Our target is the thioredoxin domain of peroxiredoxin bcp1, from Schizosaccharomyces pombe. The site spans a helical surface, the neighbouring strands and the loop at the start of the chain.

Here is the target: IQVGDVIPDITLPDEDGTSIRLRDITANKGLVIFAYPKASTPGCTKQGCGFRDNYPKIQASDYEVLGLSFDTSKAQKAFKDKQNFPYHLLSDPKGELIKKLGAEKPGGGKLFRSHWIFEKGTG

And here is our starting binder, a 125-residue nanobody: QVQLVESGGGLVQAGGSLRLACIASGRTFSEYAVAWFRQAPGKEREFVAAISESGGDTYYGESVKGRFTISRDNAKNTVYLQMNRLKPEDTAVYFCAAANMVLVGGEPILLGKFWGQGTQVTVSS

Predicted structure:
Amino acid sequence: IQVGDVIPDITLPDEDGTSIRLRDITANKGLVIFAYPKASTPGCTKQGCGFRDNYPKIQASDYEVLGLSFDTSKAQKAFKDKQNFPYHLLSDPKGELIKKLGAEKPGGGKLFRSHWIFEKGTG
Amino acid sequence: QVQLVESGGGLVQAGGSLRLACIASGRTFSEYAVAWFRQAPGKEREFVAAISESGGDTYYGESVKGRFTISRDNAKNTVYLQMNRLKPEDTAVYFCAAANMVLVGGEPILLGKFWGQGTQVTVSS
């Protein structure tokens, strides 16, 4: 993904199975998406907790936060509940968004730990 | 509108040095963190360095750590990038951006970036 690109028009389930359409968020707020290889691992937990601890400041800048991985909604829910994340975690088992963001490692099925920032009005 | 203007780019031999400047017009620069990014042809834009509003905290990408130094002079609304021991792989268009910075796990997350137009740096072998 390139600087200045609009967010893909993709809808994915969150940890509760609720459909989240990304452009509905960017129509009204900026959006930080962070991707992690696997829910509930130490590195991914540290990353997610960092976003949790800074969430009020991110919200004050008129941005929302979403997590993203290949994990199922159930695994994302367990991760969110254990760590008390105040934001949603997207389930992308088929890599629809992960591939479009360019986060997938060569050979498929794995991803780089990354984050992307999309400005309000890009969708 | 607020504008950022980069200067100091050019052609330099490998091993040489350049100093880039990012100058703000029409706003209070000291209220923002500033970052440098670079983009080589066919590559994604890469984080280079960032400096906090006060200048008290600095951050560097791994590929430039130890060679580049970011600094700021808030009285002049200017942020500098001193680039030493330049390599051909440092060739890119360099952009400055002003933003609100939030630290997540020691990583700067830059929100609401205002971008300059960029300045070309070319390092010949």

We number residues sequentially, without an antibody scheme. The nanobody engages mainly through its CDR3 loop, and mutations lie there unless I say otherwise. Each mutant is made from the best design so far, the incumbent. Every structure and every change in binding is computed, and none has been checked by measurement.

## Mutant 1

We begin with V102I and K113R. The binder's Val102 rests against the target's Asn54, Lys57 and Ile58, while Lys113 grazes target Glu119. Relative to the incumbent, the predicted interaction is neither stronger nor weaker, so we keep neither mutation. Isoleucine has the same partners, and arginine forms a salt bridge to Glu119 without evident benefit.

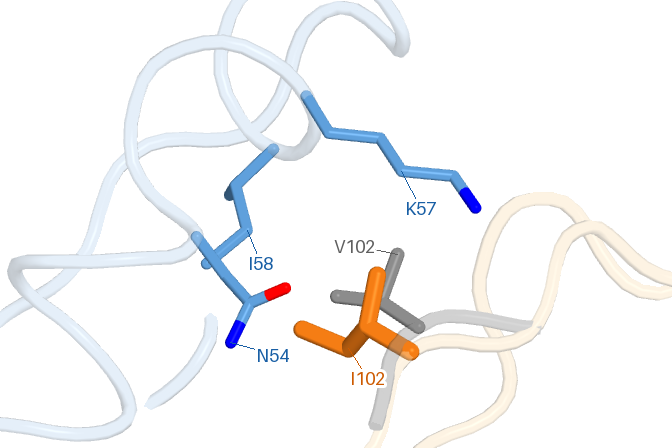
V102I, with the old side chain gray, the new one orange, and target Asn54, Lys57 and Ile58 blue. Only one of the repeated predictions is pictured each time, with dashes for its possible hydrogen bonds; the text counts only contacts that most of the models share.

## Mutant 2

Next come E107I, L110I and K113Y. Glu107 hydrogen-bonds to target His115, while Leu110 and Lys113 brush target Ile117 and Glu119, respectively. Predicted affinity falls sharply, and the model cannot place the binder reliably. Losing the hydrogen bond may matter, but we can't separate the three mutations.

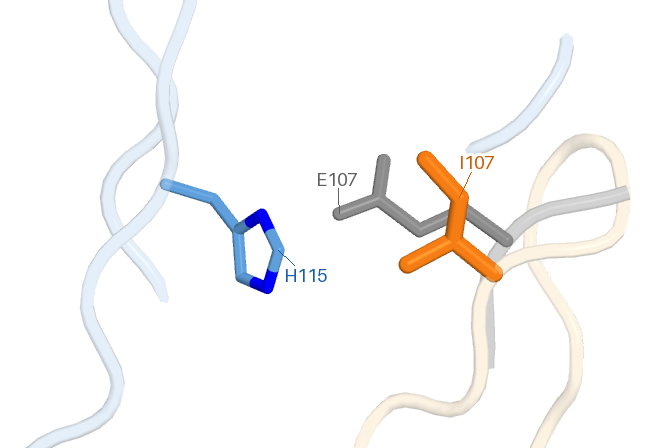
E107I beside target His115.

## Mutant 3

Now take S52N and G112H. Ser52, in CDR2, has no lasting target contact, and Gly112 makes a backbone hydrogen bond to target Tyr63. This mutant likely ranks alongside the incumbent, which stays. Histidine keeps that bond and meets target Val3, and binder Asn100 gains a hydrogen bond to target Ser61. Extra contacts, then, need not improve a design.

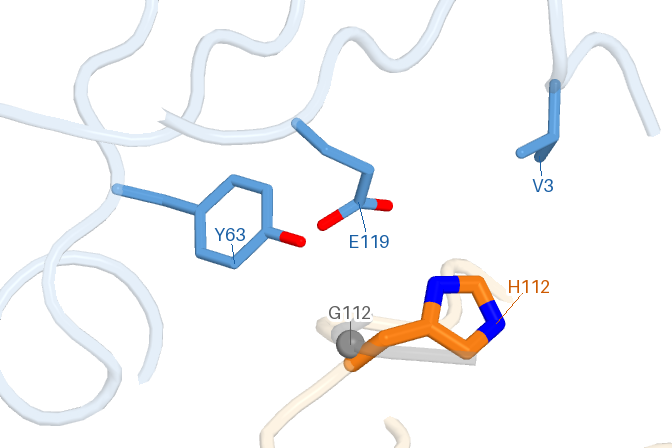
G112H with target Val3, Tyr63 and Glu119.

## Mutant 4

M101Y replaces a methionine that only skims target Lys57. The modelled interaction becomes far weaker, with no dependable pose. So light a contact doesn't explain this; perhaps the loop cannot accommodate a rigid ring here.

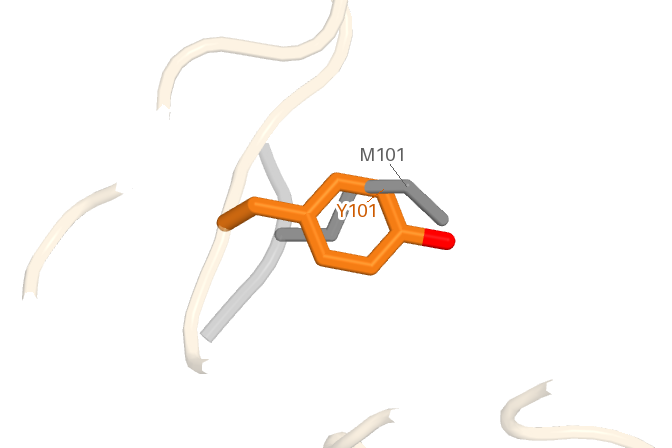
M101Y, with no target residue near enough to draw.

## Mutant 5

E107R and L110E reverse the charge facing target His115 and add a charge where leucine brushed target Ile117. Expected affinity is greatly diminished, and the binder's placement is uncertain. Either a lost hydrogen bond or lost hydrophobic character could be responsible.

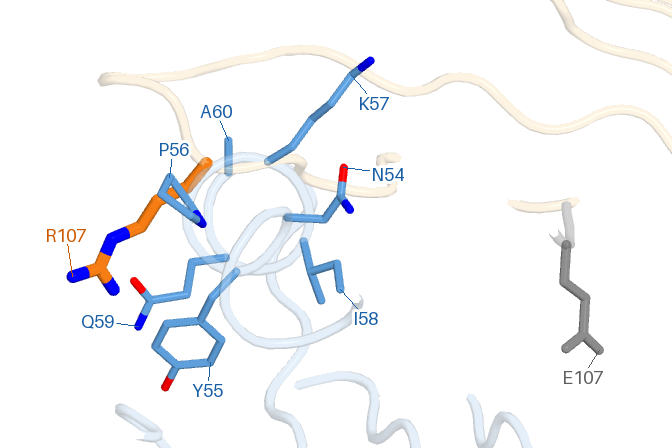
E107R overlaid on the incumbent's pose, with target residues Asn54 through Ala60.

## Mutant 6

Consider V34T and V104I. Val34, in CDR1, makes no consistent contact, while Val104 sits against target Gly50, Phe51 and Asn54. The binder likely falls far below the incumbent, and no clear pose emerges. The close approach that glycine allows may leave no room for isoleucine, though V34T could also disturb the nanobody's core.

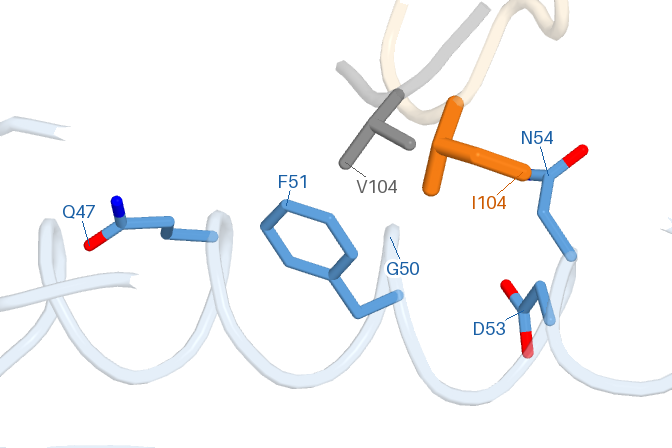
V104I overlaid on the incumbent's pose, near target Gly50, Phe51 and Asn54.

## Mutant 7

G112I puts a branched side chain where glycine's backbone bonds to target Tyr63. The predicted interaction is stronger, and this becomes our incumbent. The bond survives, and isoleucine lies against target Glu119. Binder Asn100 now touches and hydrogen-bonds to target Ser61, and binder Pro108 reaches target Ile1. Histidine also brought the Ser61 bond, so the advantage may come from the added packing or a stiffer loop.

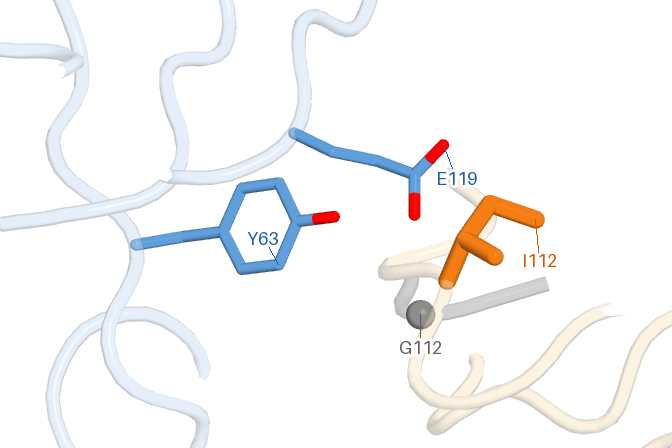
G112I with target Tyr63 and Glu119.

## Mutant 8

Here we have V102A, L111E and K113Y. Val102 contacts target Asn54, Lys57 and Ile58; Leu111 nestles among target Ile58, Ser61 and Tyr63; and Lys113 hydrogen-bonds to that serine's backbone. Computed affinity drops steeply, leaving no trustworthy pose. Burying a charge at position 111 is a plausible cause, though all three mutations could contribute.

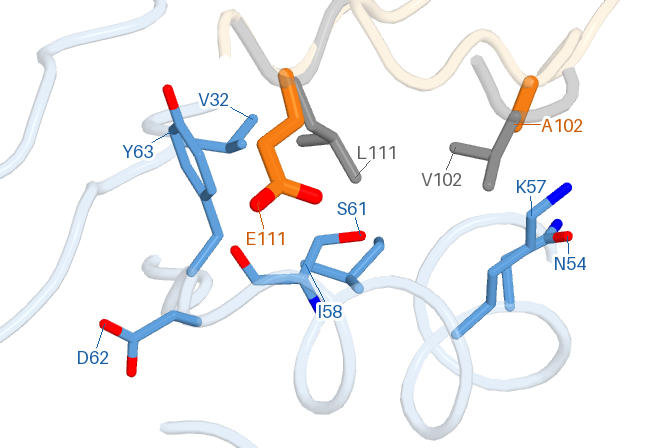
L111E and V102A overlaid on the incumbent's pose, near target Asn54, Ile58, Ser61 and Tyr63.

## Mutant 9

L110F enlarges a leucine that now leans on target Ile1. With it, the binder likely ranks below the incumbent. Phenylalanine only grazes target Ile117. The binder's Pro108 and framework Phe47 also lose Ile1, and its Ile112 loses target Glu119, suggesting that the ring shifts the surrounding interface.

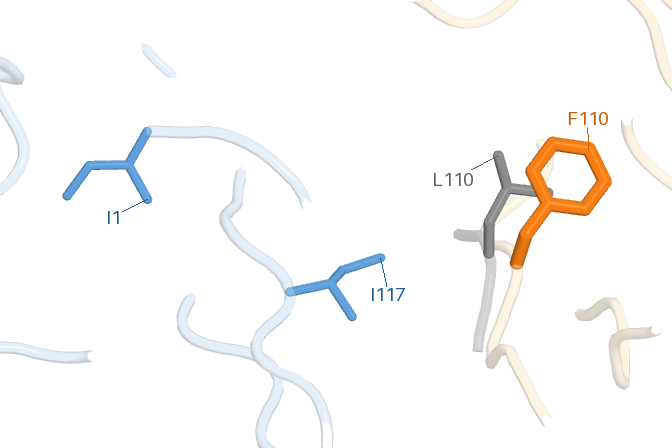
L110F with target Ile1 and Ile117.

## Mutant 10

P108F and L111P change the proline against target Ile1 and the leucine against target Ile58, Ser61 and Tyr63. The interaction is predicted to be much weaker, and the pose is unresolved. Removing one proline and adding another probably reshapes the loop, besides sacrificing leucine's packing.

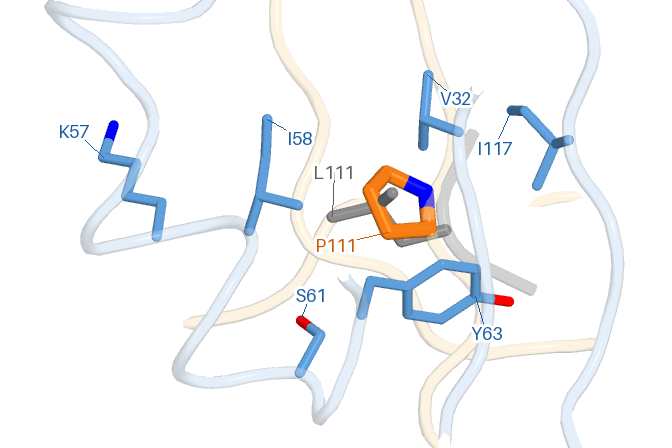
L111P among target residues including Ile58, Ser61 and Tyr63.

## Mutant 11

Now we combine V102F, L103V and G105L. Val102 touches target Asn54, Lys57 and Ile58, Leu103 makes a backbone hydrogen bond to that asparagine, and Gly105 has no regular partner. Predicted affinity improves, and all three carry forward.

Phe102 lies against target Phe51, Asn54 and Ile58, and Leu105 against target Lys46 and Gln47. Binder Val104 also gains Gln47, while Val103 has no stable contact and Asn100 loses its packing against target Ser61. Covering more of the helix with nonpolar side chains probably helps, but no single mutation can claim the credit.

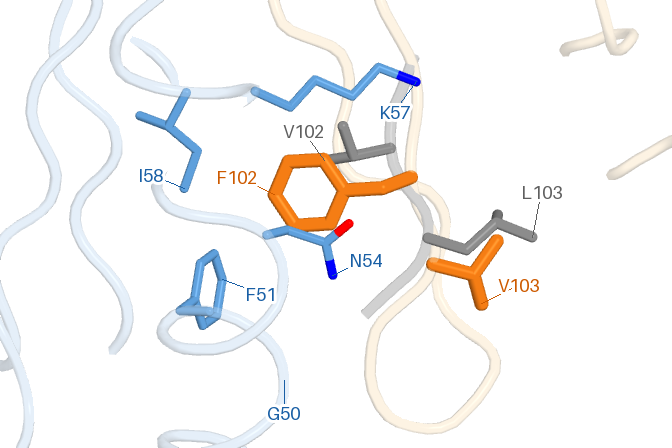
V102F and L103V with target Gly50, Phe51, Asn54, Lys57 and Ile58.

## Mutant 12

Next are G56R and N100P. Gly56, in CDR2, has no persistent contact, and Asn100 hydrogen-bonds to target Ser61. This binder likely ranks above the incumbent, so we keep both mutations. Arginine finds no steady partner, proline lightly touches target Lys57 and Ser61, and binder Leu110 gains contact with target Ile1. Proline might hold the loop in a useful shape, but the contacts don't settle which mutation helps.

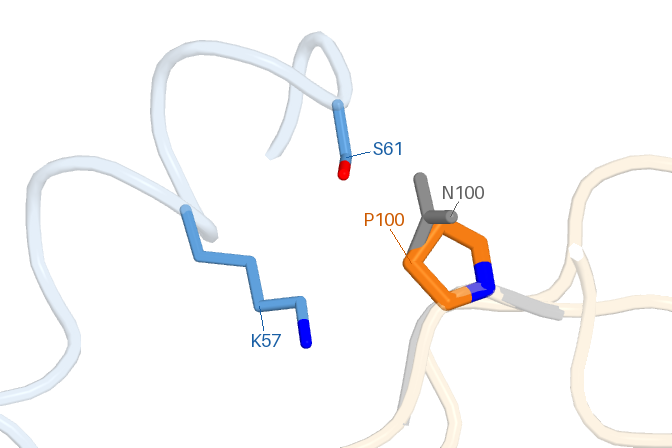
N100P with target Lys57 and Ser61.

## Mutant 13

L111I moves a branch in the side chain facing target Ile58, Ser61 and Tyr63. Relative to the incumbent, the modelled interaction is far weaker. Isoleucine retains only Tyr63, binder Ile112 loses its backbone bond to that tyrosine, and framework Glu44 presses against the like-charged target Asp5. Shape seems to matter here, since the two side chains are similarly hydrophobic.

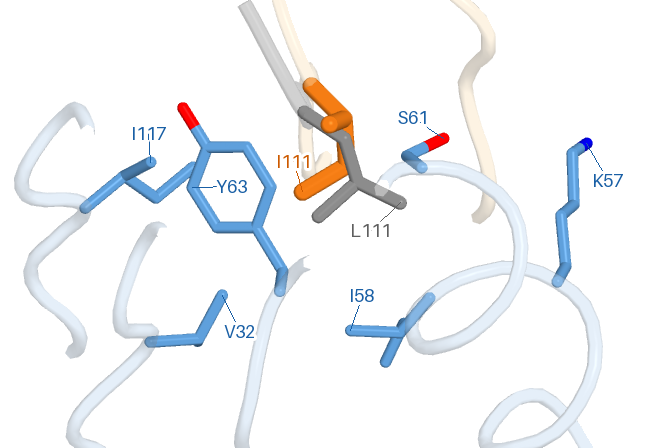
L111I with target Val32, Lys57, Ile58, Ser61, Tyr63 and Ile117.

## Mutant 14

Take F102S, V104H and L111I together. Phe102 covers target Phe51, Asn54 and Ile58; Val104 meets target Gln47, Gly50 and Phe51; and Leu111 meets target Ile58, Ser61 and Tyr63. Expected affinity is much reduced, with no reliable pose. L111I alone could account for that, so we learn little about the polar replacements.

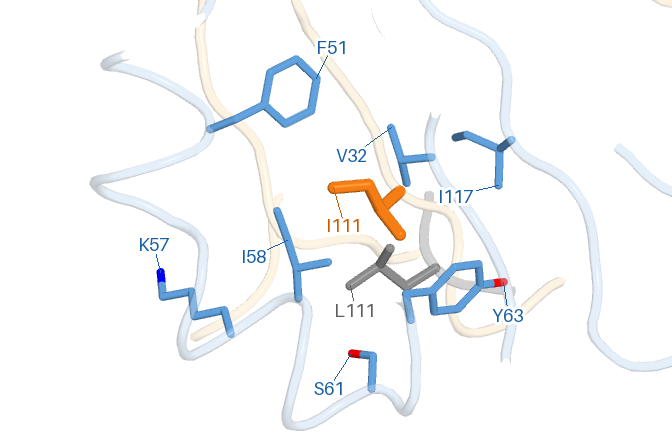
L111I amid target residues including Phe51, Ile58 and Tyr63.

## Mutant 15

P100G and L111S replace the proline skimming target Lys57 and Ser61 and the leucine against target Ile58, Ser61 and Tyr63. The binder likely ranks far below the incumbent, and its position is uncertain. Serine probably cannot fill leucine's space, and glycine may loosen the loop.

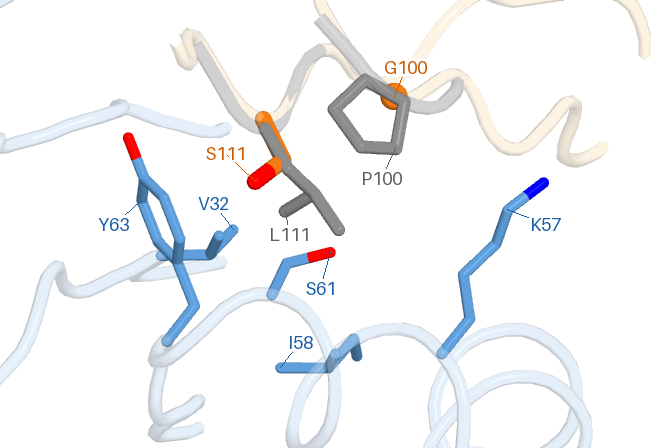
L111S and P100G overlaid on the incumbent's pose, near target Lys57, Ile58, Ser61 and Tyr63.

## Mutant 16

V104L and L110Y enlarge the valine on target Gln47, Gly50 and Phe51 and the leucine on target Ile1. Predicted binding weakens greatly, and the model settles on no convincing arrangement. Crowding at either position would fit our earlier mutants.

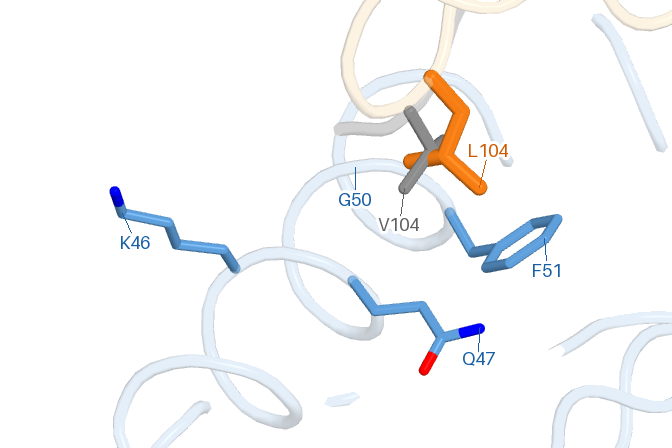
V104L with target Lys46, Gln47, Gly50 and Phe51.

## Mutant 17

S52T adds a methyl group to a CDR2 serine with no lasting target contact. Computed affinity is about unchanged, and the incumbent stays. Threonine also finds no partner, although binder Leu110 loses target Ile1. As with asparagine, this position appears tolerant.

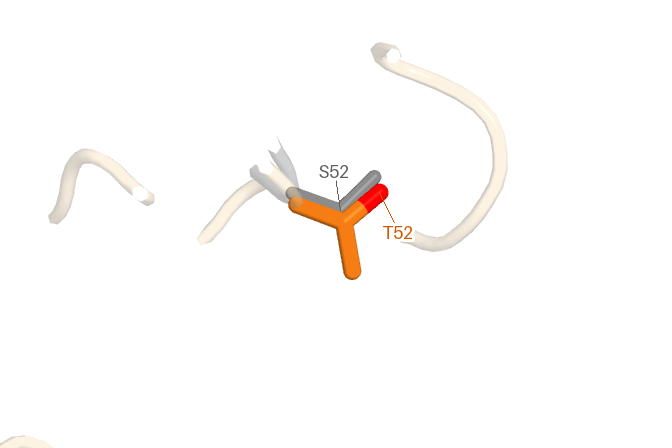
S52T, with no target residue near enough to draw.

## What this target wants

Our best design is mutant 12, carrying G56R, N100P, V102F, L103V, G105L and G112I. It is predicted to bind far better than the start, with a confidently modelled interface.

Here is its sequence: QVQLVESGGGLVQAGGSLRLACIASGRTFSEYAVAWFRQAPGKEREFVAAISESGRDTYYGESVKGRFTISRDNAKNTVYLQMNRLKPEDTAVYFCAAAPMFVVLGEPILLIKFWGQGTQVTVSS

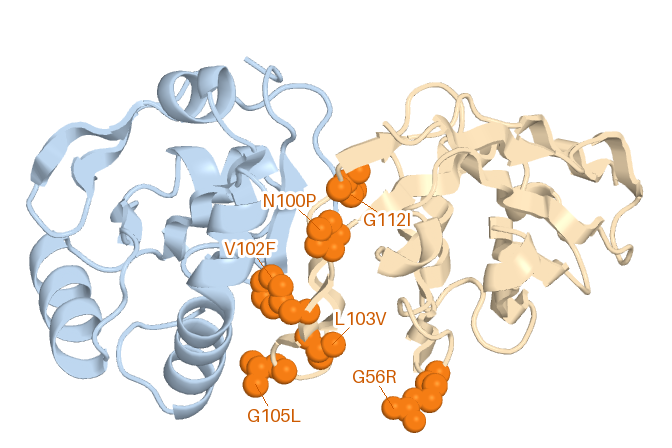
The final complex, with the target pale blue, the binder pale orange and the side chains that differ from the start as orange spheres.

The predictions favor a largely hydrophobic CDR3 with closely fitted shapes. The binder's aromatic Phe102, small Val104 and aliphatic Leu105 cover the target's helical surface from Lys46 to Ile58, while its Ile109 meets target Phe51 and His115. Position 111 calls for leucine, against target Ile58, Ser61 and Tyr63. At 112, isoleucine does best of the residues tried, keeping the backbone bond to Tyr63.

Around that centre, binder Met101 makes a backbone hydrogen bond to target Lys57. The binder's Pro108, Leu110 and framework Phe37 and Phe47 gather around target Ile1, and framework Trp115 hydrogen-bonds to target Glu119.

The predictions argue against replacing Leu111, even with isoleucine, and against aromatic rings at 101 or 110. They also discourage enlarging Val104 or replacing Glu107, though those changes never came alone. Above all, they favor nonpolar packing that extends the interface while preserving the fit around Leu111.